The starting design is an 84-residue helical minibinder against restriction endonuclease subunit S from Bacillota, possibly a single domain of that protein.

Target sequence: MALTKYKLGELLELTTETNEKLEYGPDSVRGMTITKEIIPTKADIKNTDLSKFLVVHPHEFVFNPRTHGKKIGFGYNRTDTAFLISWNNIAFRVKPQMKSVVMDEYLFLHFNRDEWDRKACFQSWGSSTEVFSWDALCEMGLYLPPLAIQQKYVDVYQAMLANQQSYEQGLEDLKLVCDAYIEELRRKVPCQKNWTVYQFI

Starting design: MEELREKVRRALEVVKRLFKELDELLKQGAPDIFGDIEEKLRRIYRRAARRVEKADSEEELKVMLYSLRYVASQIRIYLKTFRS

Here is the predicted structure of the unmutated complex.
């Protein structure tokens, strides 16, 4: 398998769009988790000026430069709509001319590794403020296979995610059947003990 | 209940074999299963292996069987793509 080495700065460019015209409202505001998920905001933004928030369009990335231990808050907008995120994050995209070299989803898989978090946090350690900067990201490297191989990896990951979601729904359905059976028989023995063990591991 | 336990035992043997096939590919330099998915699959297998003879409810055995079939399906998705 042929691999080509790149610095991320060769592949990526900053995006700087803000919500200055207030085109997007509070329902568009999102946060990030250290598990690299985009979630509805947990902050109370009722009185927050949204005009300075970053606009993250489909196929754009965002990260929080302030590290929290060994993880970096990182997200990718795979939806067909833009979202808002706090101005203290950094948004970026794959350069248009580099879309023939790297797939967004493949790049996200690269960022979504514990090994990557450890490497990124280690590189920020020389700073007195524990900040993982845009410049630090740009100096990091990766090895890229051809696009066809990148697609293969992305396809497997998407199939596994879909399968995992189906499995999780099936577990919920089993719990509902068990709960209904117990209610129907007026039983006090909780089948949920065993269920909960499977769900929280 | 004993028929269900036997189904779980057979599923454990299938998953054990599939993990051996996966381990061989990974040793040959095939790519890691992304994120923490592989660790979760191995944890489900190990828990079912420890619990199959101790489980005293059909509900637990049904969850084990369902979960082991899920583990097998995940490994098969990977193997279908990366076994040449």
């Amino acid at each position: 398998m042929a691999l080509t080495k790149y610095k991320l700065g060769e592949l990526l460019e900053l995006t700087t769009e803000t919500n200055e015209k207030l085109e997007y409202g509070p329902d568009s505001v999102r946060g990030m988790t250290i598990t690299k998920e985009i979630i509805p905001t947990k902050a109370d933004i009722k009185n927050t000026d949204l005009s300075k928030f970053l606009v993250v369009h489909p196929h754009e990335f965002v990260f929080n430069p302030r590290t929290h231990g060994k993880k970096i808050g990182f997200g990718y907008n795979r939806t067909d709509t833009a979202f808002l995120i706090s101005w203290n994050n950094i948004a970026f995209r794959v350069k248009p001319q580099m879309k023939s070299v790297v797939m967004d989803e493949y790049l996200f898989l690269h960022f979504n590794r514990d090994e990557w978090d450890r490497k990124a946090c280690f590189q920020s350690w020389g700073s007195s403020t524990e900040v993982f900067s845009w410049d630090a990201l740009c100096e990091m490297g990766l090895y890229l296979p051809p696009l066809a191989i990148q697609q293969k990896y992305v396809d497997v990951y998407q199939a596994m995610l879909a399968n995992q979601q189906s499995y999780e729904q099936g577990l919920e359905d089993l719990k509902l059947v068990c709960d209904a059976y117990i209610e129907e028989l007026r039983r006090k023995v909780p089948c949920q003990k065993n269920w909960t063990v499977y769900q929280f591991i | 209940m004993e028929e269900l336990r036997e189904k779980v035992r057979r599923a454990l043997e299938v998953v054990k074999r599939l993990f051996k096939e996966l381990d061989e590919l990974l040793k040959q330099g095939a790519p890691d299963i992304f994120g923490d998915i592989e660790e979760k699959l191995r944890r489900i297998y190990r828990r079912a292996a420890r619990r199959v003879e101790k489980a005293d409810s059909e509900e637990e055995l049904k969850v084990m069987l369902y979960s082991l079939r899920y583990v097998a399906s995940q490994i098969r998705i990977y193997l279908k793509t990366f076994r040449s």

The binder's third helix lies along a helical stretch of the target, from binder Glu59 beside target Cys178 to binder Phe82 beside target Lys152 and Tyr153. A binder loop carrying Pro31, Ile33 and Phe34 meets nearby hydrophobic side chains. All structures and outcomes here are computed, not measured in a laboratory.

In the K7R variant, the interaction with the target is predicted to be preserved. Neither lysine nor arginine at this first-helix position makes lasting contact, and the charge is unchanged. The starting design remains the running best.

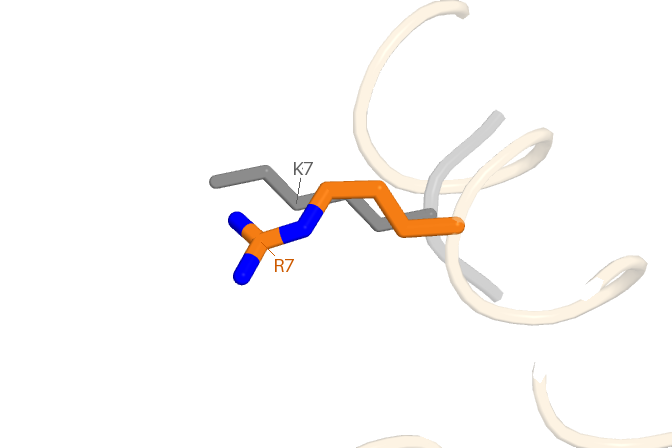
K7R, with the old side chain gray and the new one orange; target residues, blue in close-ups, are too distant to appear. Throughout, dashed lines are the polar contacts of just the one model drawn; a bond that most other predictions lack is treated as absent in the text.

Against the running best, the set I44V, Q74K and F82L is predicted to fall far short. In the third helix, Lys74 keeps glutamine's hydrogen bond to the backbone of target Met160 but loses the one to Asn163. Leu82 retains only target Tyr153, while position 44 in the second helix stays marginal. The binder shifts, and no single mutation can be blamed.

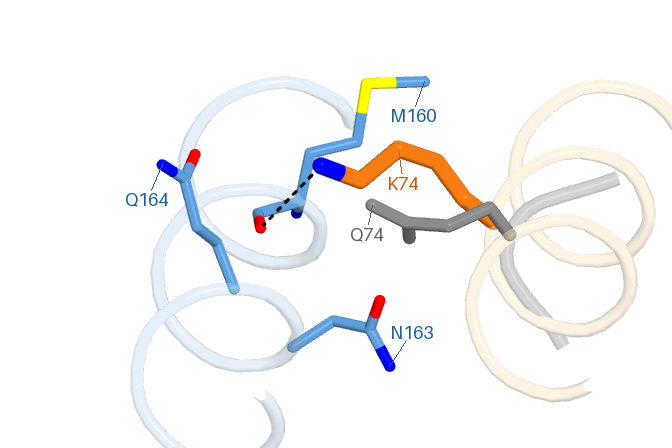
Q74K beside target Met160, Asn163 and Gln164.

E60W leaves predicted binding about unchanged. Where the third-helix glutamate had no regular partner, tryptophan rests against target Trp195 and Val197. The binder moves, gaining contact with target Phe200 while its Phe34 leaves target Tyr153. Gains and losses may cancel, and the mutation is not kept.

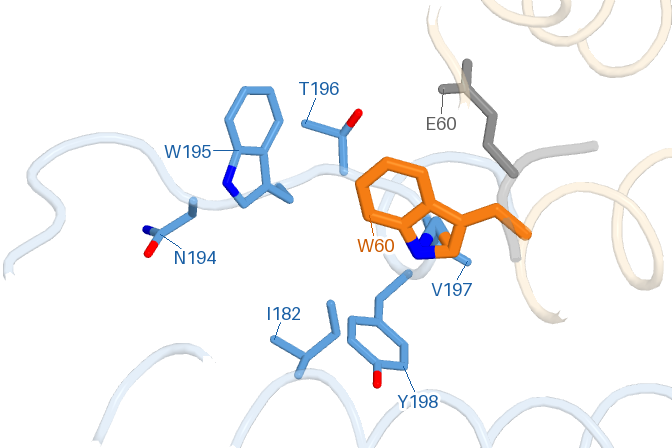
E60W with target Trp195, Val197 and their neighbors.

If the binder takes on E59F, Y66H and R76E, its engagement is expected to be enhanced. All lie in the third helix. Glu59 met only target Cys178, whereas Phe59 also covers Leu174 and Lys175, a largely nonpolar surface that plausibly suits a ring. His66 keeps tyrosine's contacts and adds a hydrogen bond to the backbone of target Tyr167. Position 76 stays out of contact.

The binder also resettles: its Gln28 forms a backbone hydrogen bond with target Met1, and its Pro31 reaches target Leu3 and Pro145. The credit cannot be divided, and all three mutations pass into the new running best.

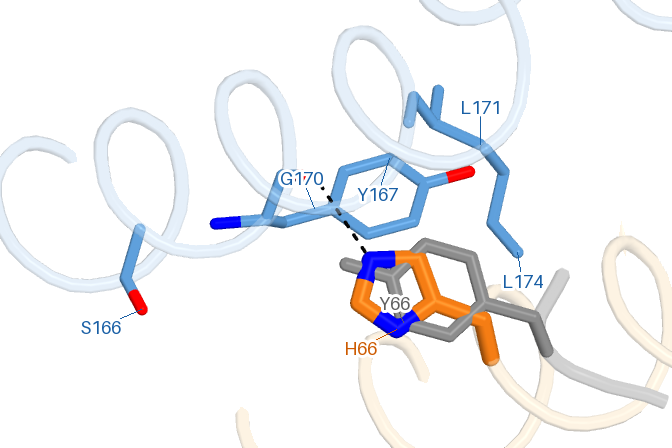
Y66H with target Tyr167, Gly170, Leu171 and Leu174.

In the I33P, F59E and H66R variant, the modelled interaction is greatly weakened. Loop residue Ile33 had settled among target Tyr106, Leu109, His110 and Tyr153, but proline holds only Tyr153. Glu59 loses the ring's contacts, and Arg66 gives up target Leu171, Leu174 and the hydrogen bond to Tyr167. Thinner packing at both ends of the interface is a likely cause.

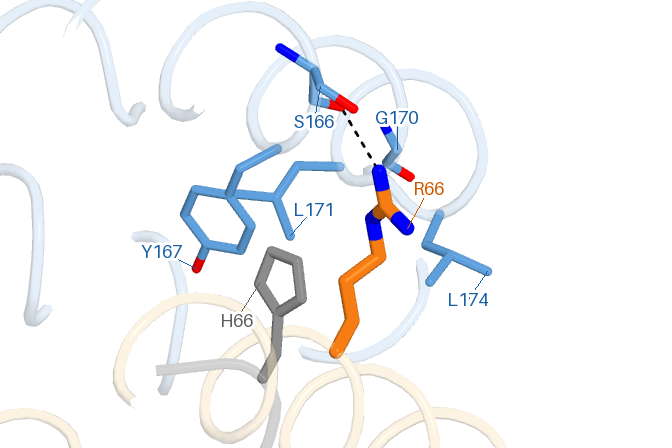
H66R with target Tyr167, Gly170, Leu171 and Leu174.

Compared with the running best, I33L is predicted to underperform. Leucine leaves the target's Tyr106 pocket for Met160, and the repositioned binder loses its Gln28 hydrogen bond and Pro31's contacts with target Leu3 and Pro145. Leucine and isoleucine are isomers, so this step suggests that the loop depends on side-chain shape as well as hydrophobicity.

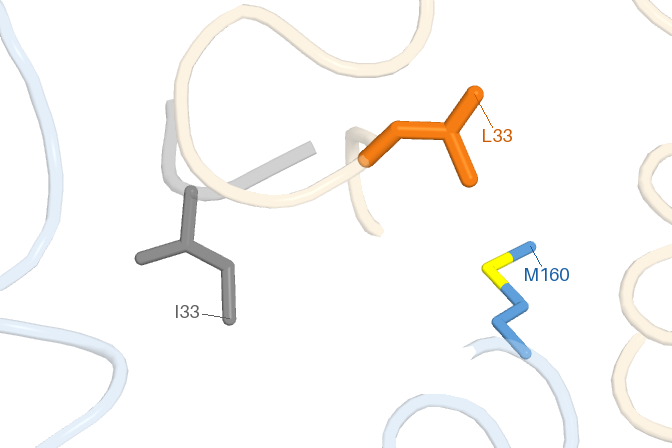
I33L near target Met160, with the old binder laid onto the new pose.

Y70W sharply weakens predicted binding. Midway along the third helix, tryptophan meets the same target residues as tyrosine: Asn163, Gln164 and Tyr167. Yet the binder moves, and its Gln28 and Pro31 lose their hold on the target's amino terminus. Perhaps the larger ring fits only by displacing distant parts of the interface.

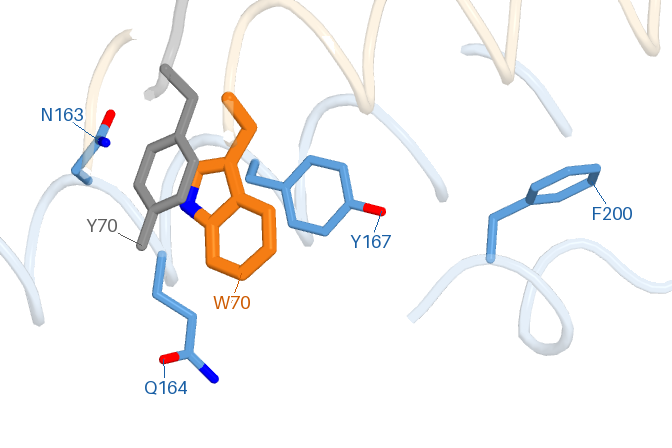
Y70W with target Asn163, Gln164, Tyr167 and Phe200.

With I37V, F59N and Y70M, engagement is expected to be severely impaired. Ile37 in the second helix lay against target Tyr157 and Met160, while the shorter valine only grazes Met160. Asn59 retains just target Cys178, and Met70 just target Tyr167. Each mutation sheds packing, so each may contribute.

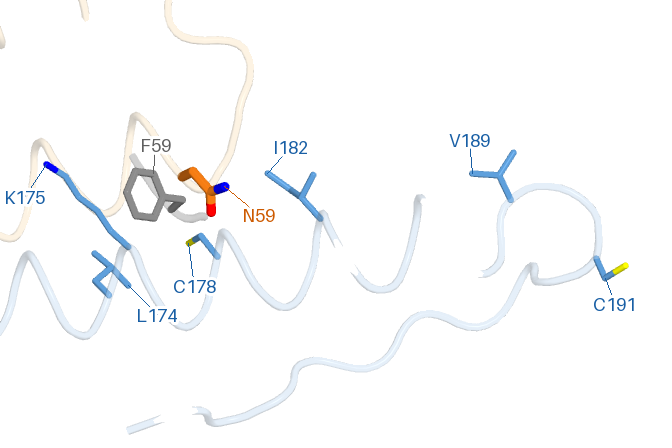
F59N with target Leu174, Lys175 and Cys178.

In the P31L, I33V and L41K variant, the computed interaction is weakened. Leu31 gains target Tyr106 and a hydrogen bond from its backbone to Tyr153, but releases Met1 and Leu3. Val33 no longer reaches target Leu109 or His110, and Lys41, at a previously uninvolved second-helix position, merely brushes target Met160. The loop's new contacts apparently fail to replace the old.

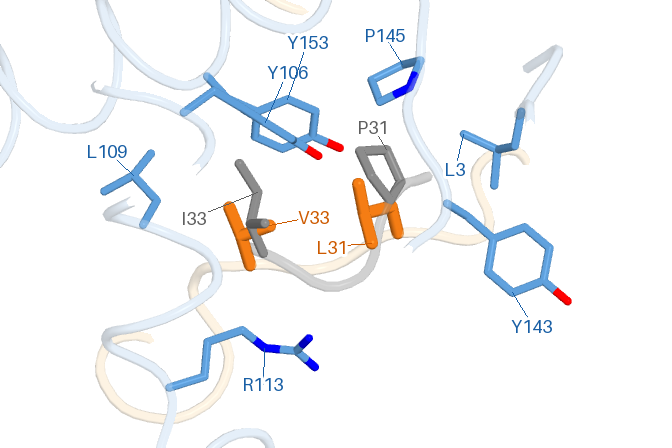
P31L and I33V with target Leu3, Tyr106, Leu109, Pro145 and Tyr153.

The set D36E, F59A and T81D is predicted to trail the running best by a wide margin. The variant cannot be placed reliably, so its contacts are unknown. Previously, binder Asp36 hydrogen-bonded to the backbone of target Asp114, and binder Thr81 leaned on target Lys152 and Val156. Lengthening the former, charging the latter or removing the Phe59 ring could each be costly.

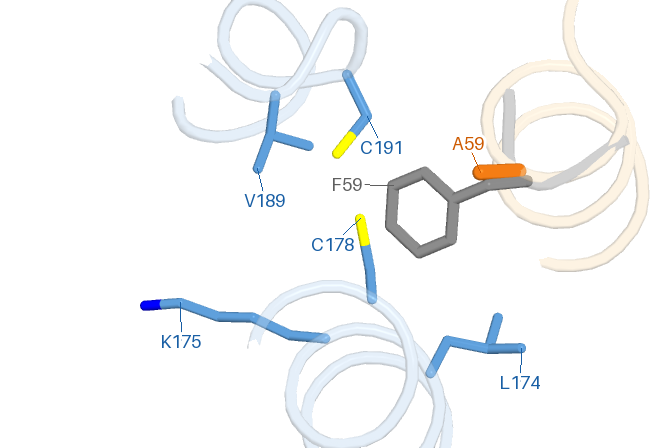
F59A near target Leu174, Lys175 and Cys178, with the variant laid onto the earlier design's pose.

D36N, R47S and K62A together greatly weaken modelled binding. Asn36 in the second helix removes a like-charge pairing with target Asp114, but also loses the hydrogen bond and nearly all contact there. Position 47 remains unengaged, and position 62 still only skims target Leu174. The binder shifts and its Gln28 and Pro31 contacts suffer, though the local changes do not clearly explain why.

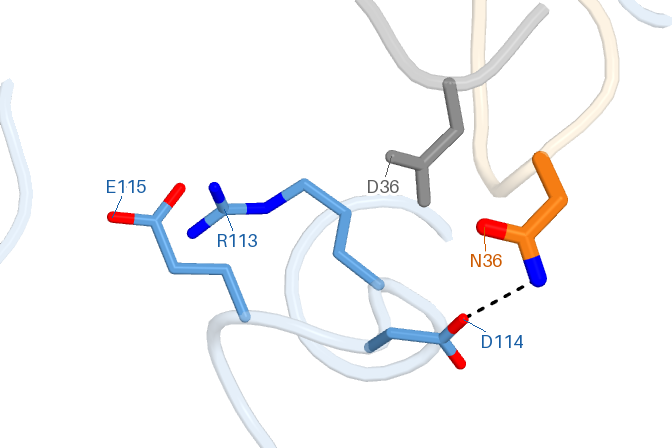
D36N with target Arg113, Asp114 and Glu115.

If the binder takes on I37M, F59W and Q74V, its engagement is predicted to suffer badly. Met37 leaves target Tyr157 and Met160. Trp59 hydrogen-bonds to the backbone of target Leu174 and reaches Phe200, but gives up packing against Leu174 and Lys175. Val74 has no polar side chain to maintain the hydrogen bonds to target Met160 and Asn163, probably adding to the loss.

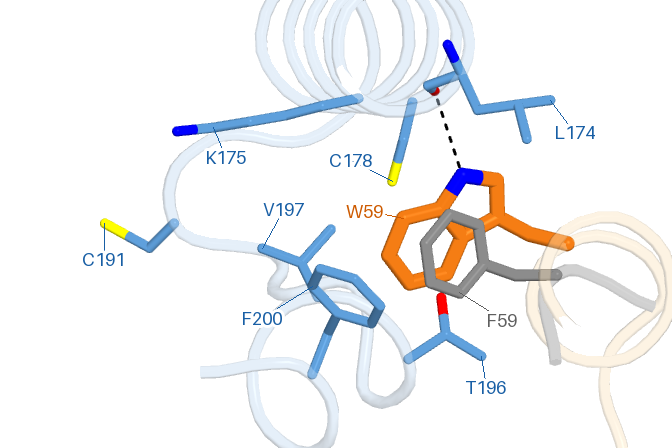
F59W with target Leu174, Lys175, Cys178 and Phe200.

In the F82M variant, the predicted interaction is strengthened. At the end of the third helix, methionine keeps target Lys152 and Tyr153 while releasing Val156, and the backbone of binder Ser84 gains a hydrogen bond to Lys152. A flexible side chain may let the terminus settle, outweighing some packing lost by binder Phe59 and Tyr78. F82M joins the running best.

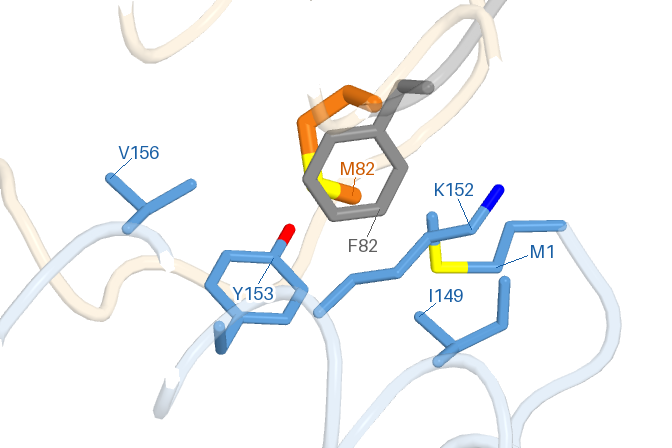
F82M with target Lys152, Tyr153 and Val156.

Set against this running best, I33Y, F59L and S73Y are predicted to do far worse. Tyr33 hydrogen-bonds to target Tyr106 and reaches Arg113, but loses Leu109 and His110. Leu59 holds only target Cys178, and Tyr73 in the third helix replaces serine's hydrogen bond to target Asn163 with simple packing. The binder shifts, possibly to accommodate the bulky tyrosines.

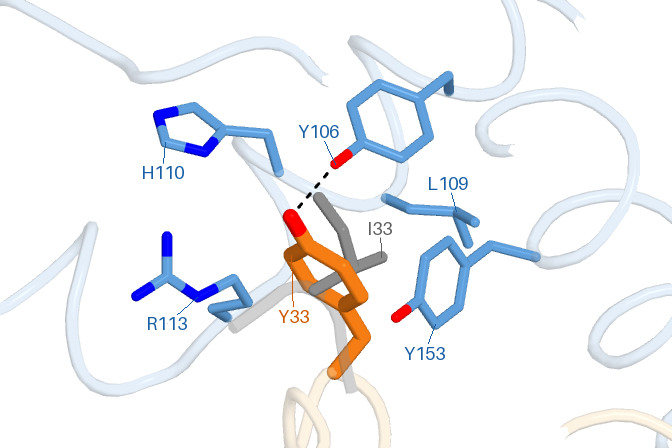
I33Y with target Tyr106, Leu109, His110, Arg113 and Tyr153.

Q28F, S57T and M82D greatly weaken predicted binding. Phe28 in the first helix loses the backbone hydrogen bond to target Met1, and loop position 57 stays out of contact. Asp82 scarcely meets the target, despite the potential attraction of target Lys152. That site seems to prefer nonpolar packing, although this step does not isolate it.

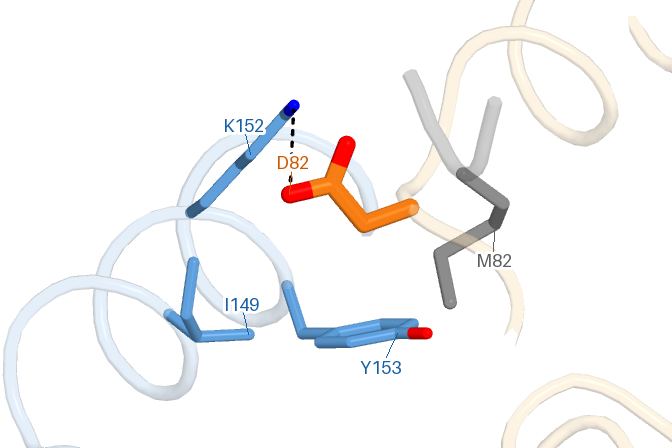
M82D near target Ile149, Lys152 and Tyr153, with the old binder laid onto the new pose.

With F34L, D56E and E60D, engagement is expected to be preserved. Leu34 in the loop covers target Tyr153, Val156 and Tyr157 as phenylalanine did, suggesting that a ring is dispensable here. Neither acidic swap makes a regular contact, and the running best stands.

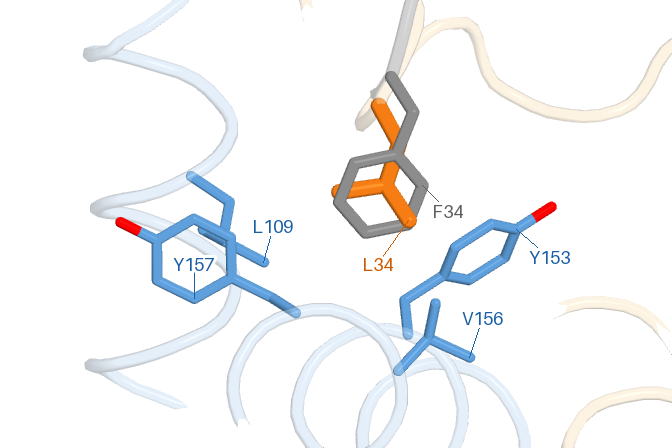
F34L with target Leu109, Tyr153, Val156 and Tyr157.

The overall best design carries E59F, Y66H, R76E and F82M. It is predicted to bind far better than the start, with a confidently modelled interface.

Final sequence: MEELREKVRRALEVVKRLFKELDELLKQGAPDIFGDIEEKLRRIYRRAARRVEKADSEFELKVMLHSLRYVASQIEIYLKTMRS

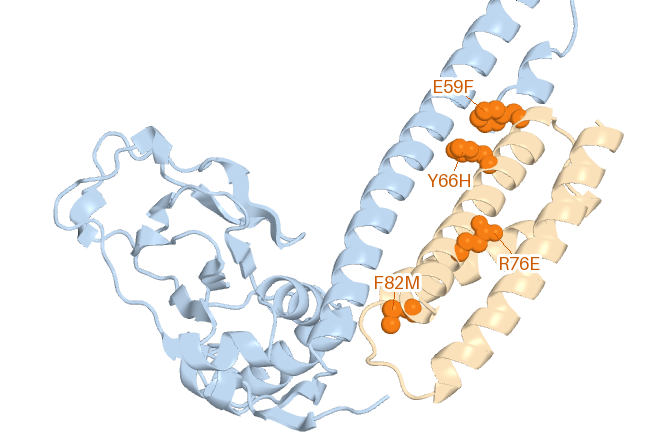
The final complex, with the target pale blue, the binder pale orange and the side chains that differ from the start as orange spheres.

The predictions favor a third helix that combines packing with well-placed hydrogen bonds. On the binder, that means phenylalanine at 59 against target Leu174 and Cys178, histidine at 66 and tyrosine at 70 around target Tyr167, polar Ser73 and Gln74 facing target Asn163, and flexible, nonpolar methionine at 82. They also favor binder Pro31 near the target's amino terminus, Ile33 in the target's Tyr106 pocket, hydrophobic side chains at 34 and 37, and Asp36 beside the backbone of target Asp114.

The evidence is most direct at binder positions 33, 70 and 82, which were mutated alone. The predictions disfavor leucine at 33 and tryptophan at 70 and, less certainly, replacing Phe59 or placing acids at 81 and 82. Many weaker variants also loosen the hold of binder Gln28 and Pro31 on the target, so a favorable mutation is likely to be one that fits locally while leaving that region seated.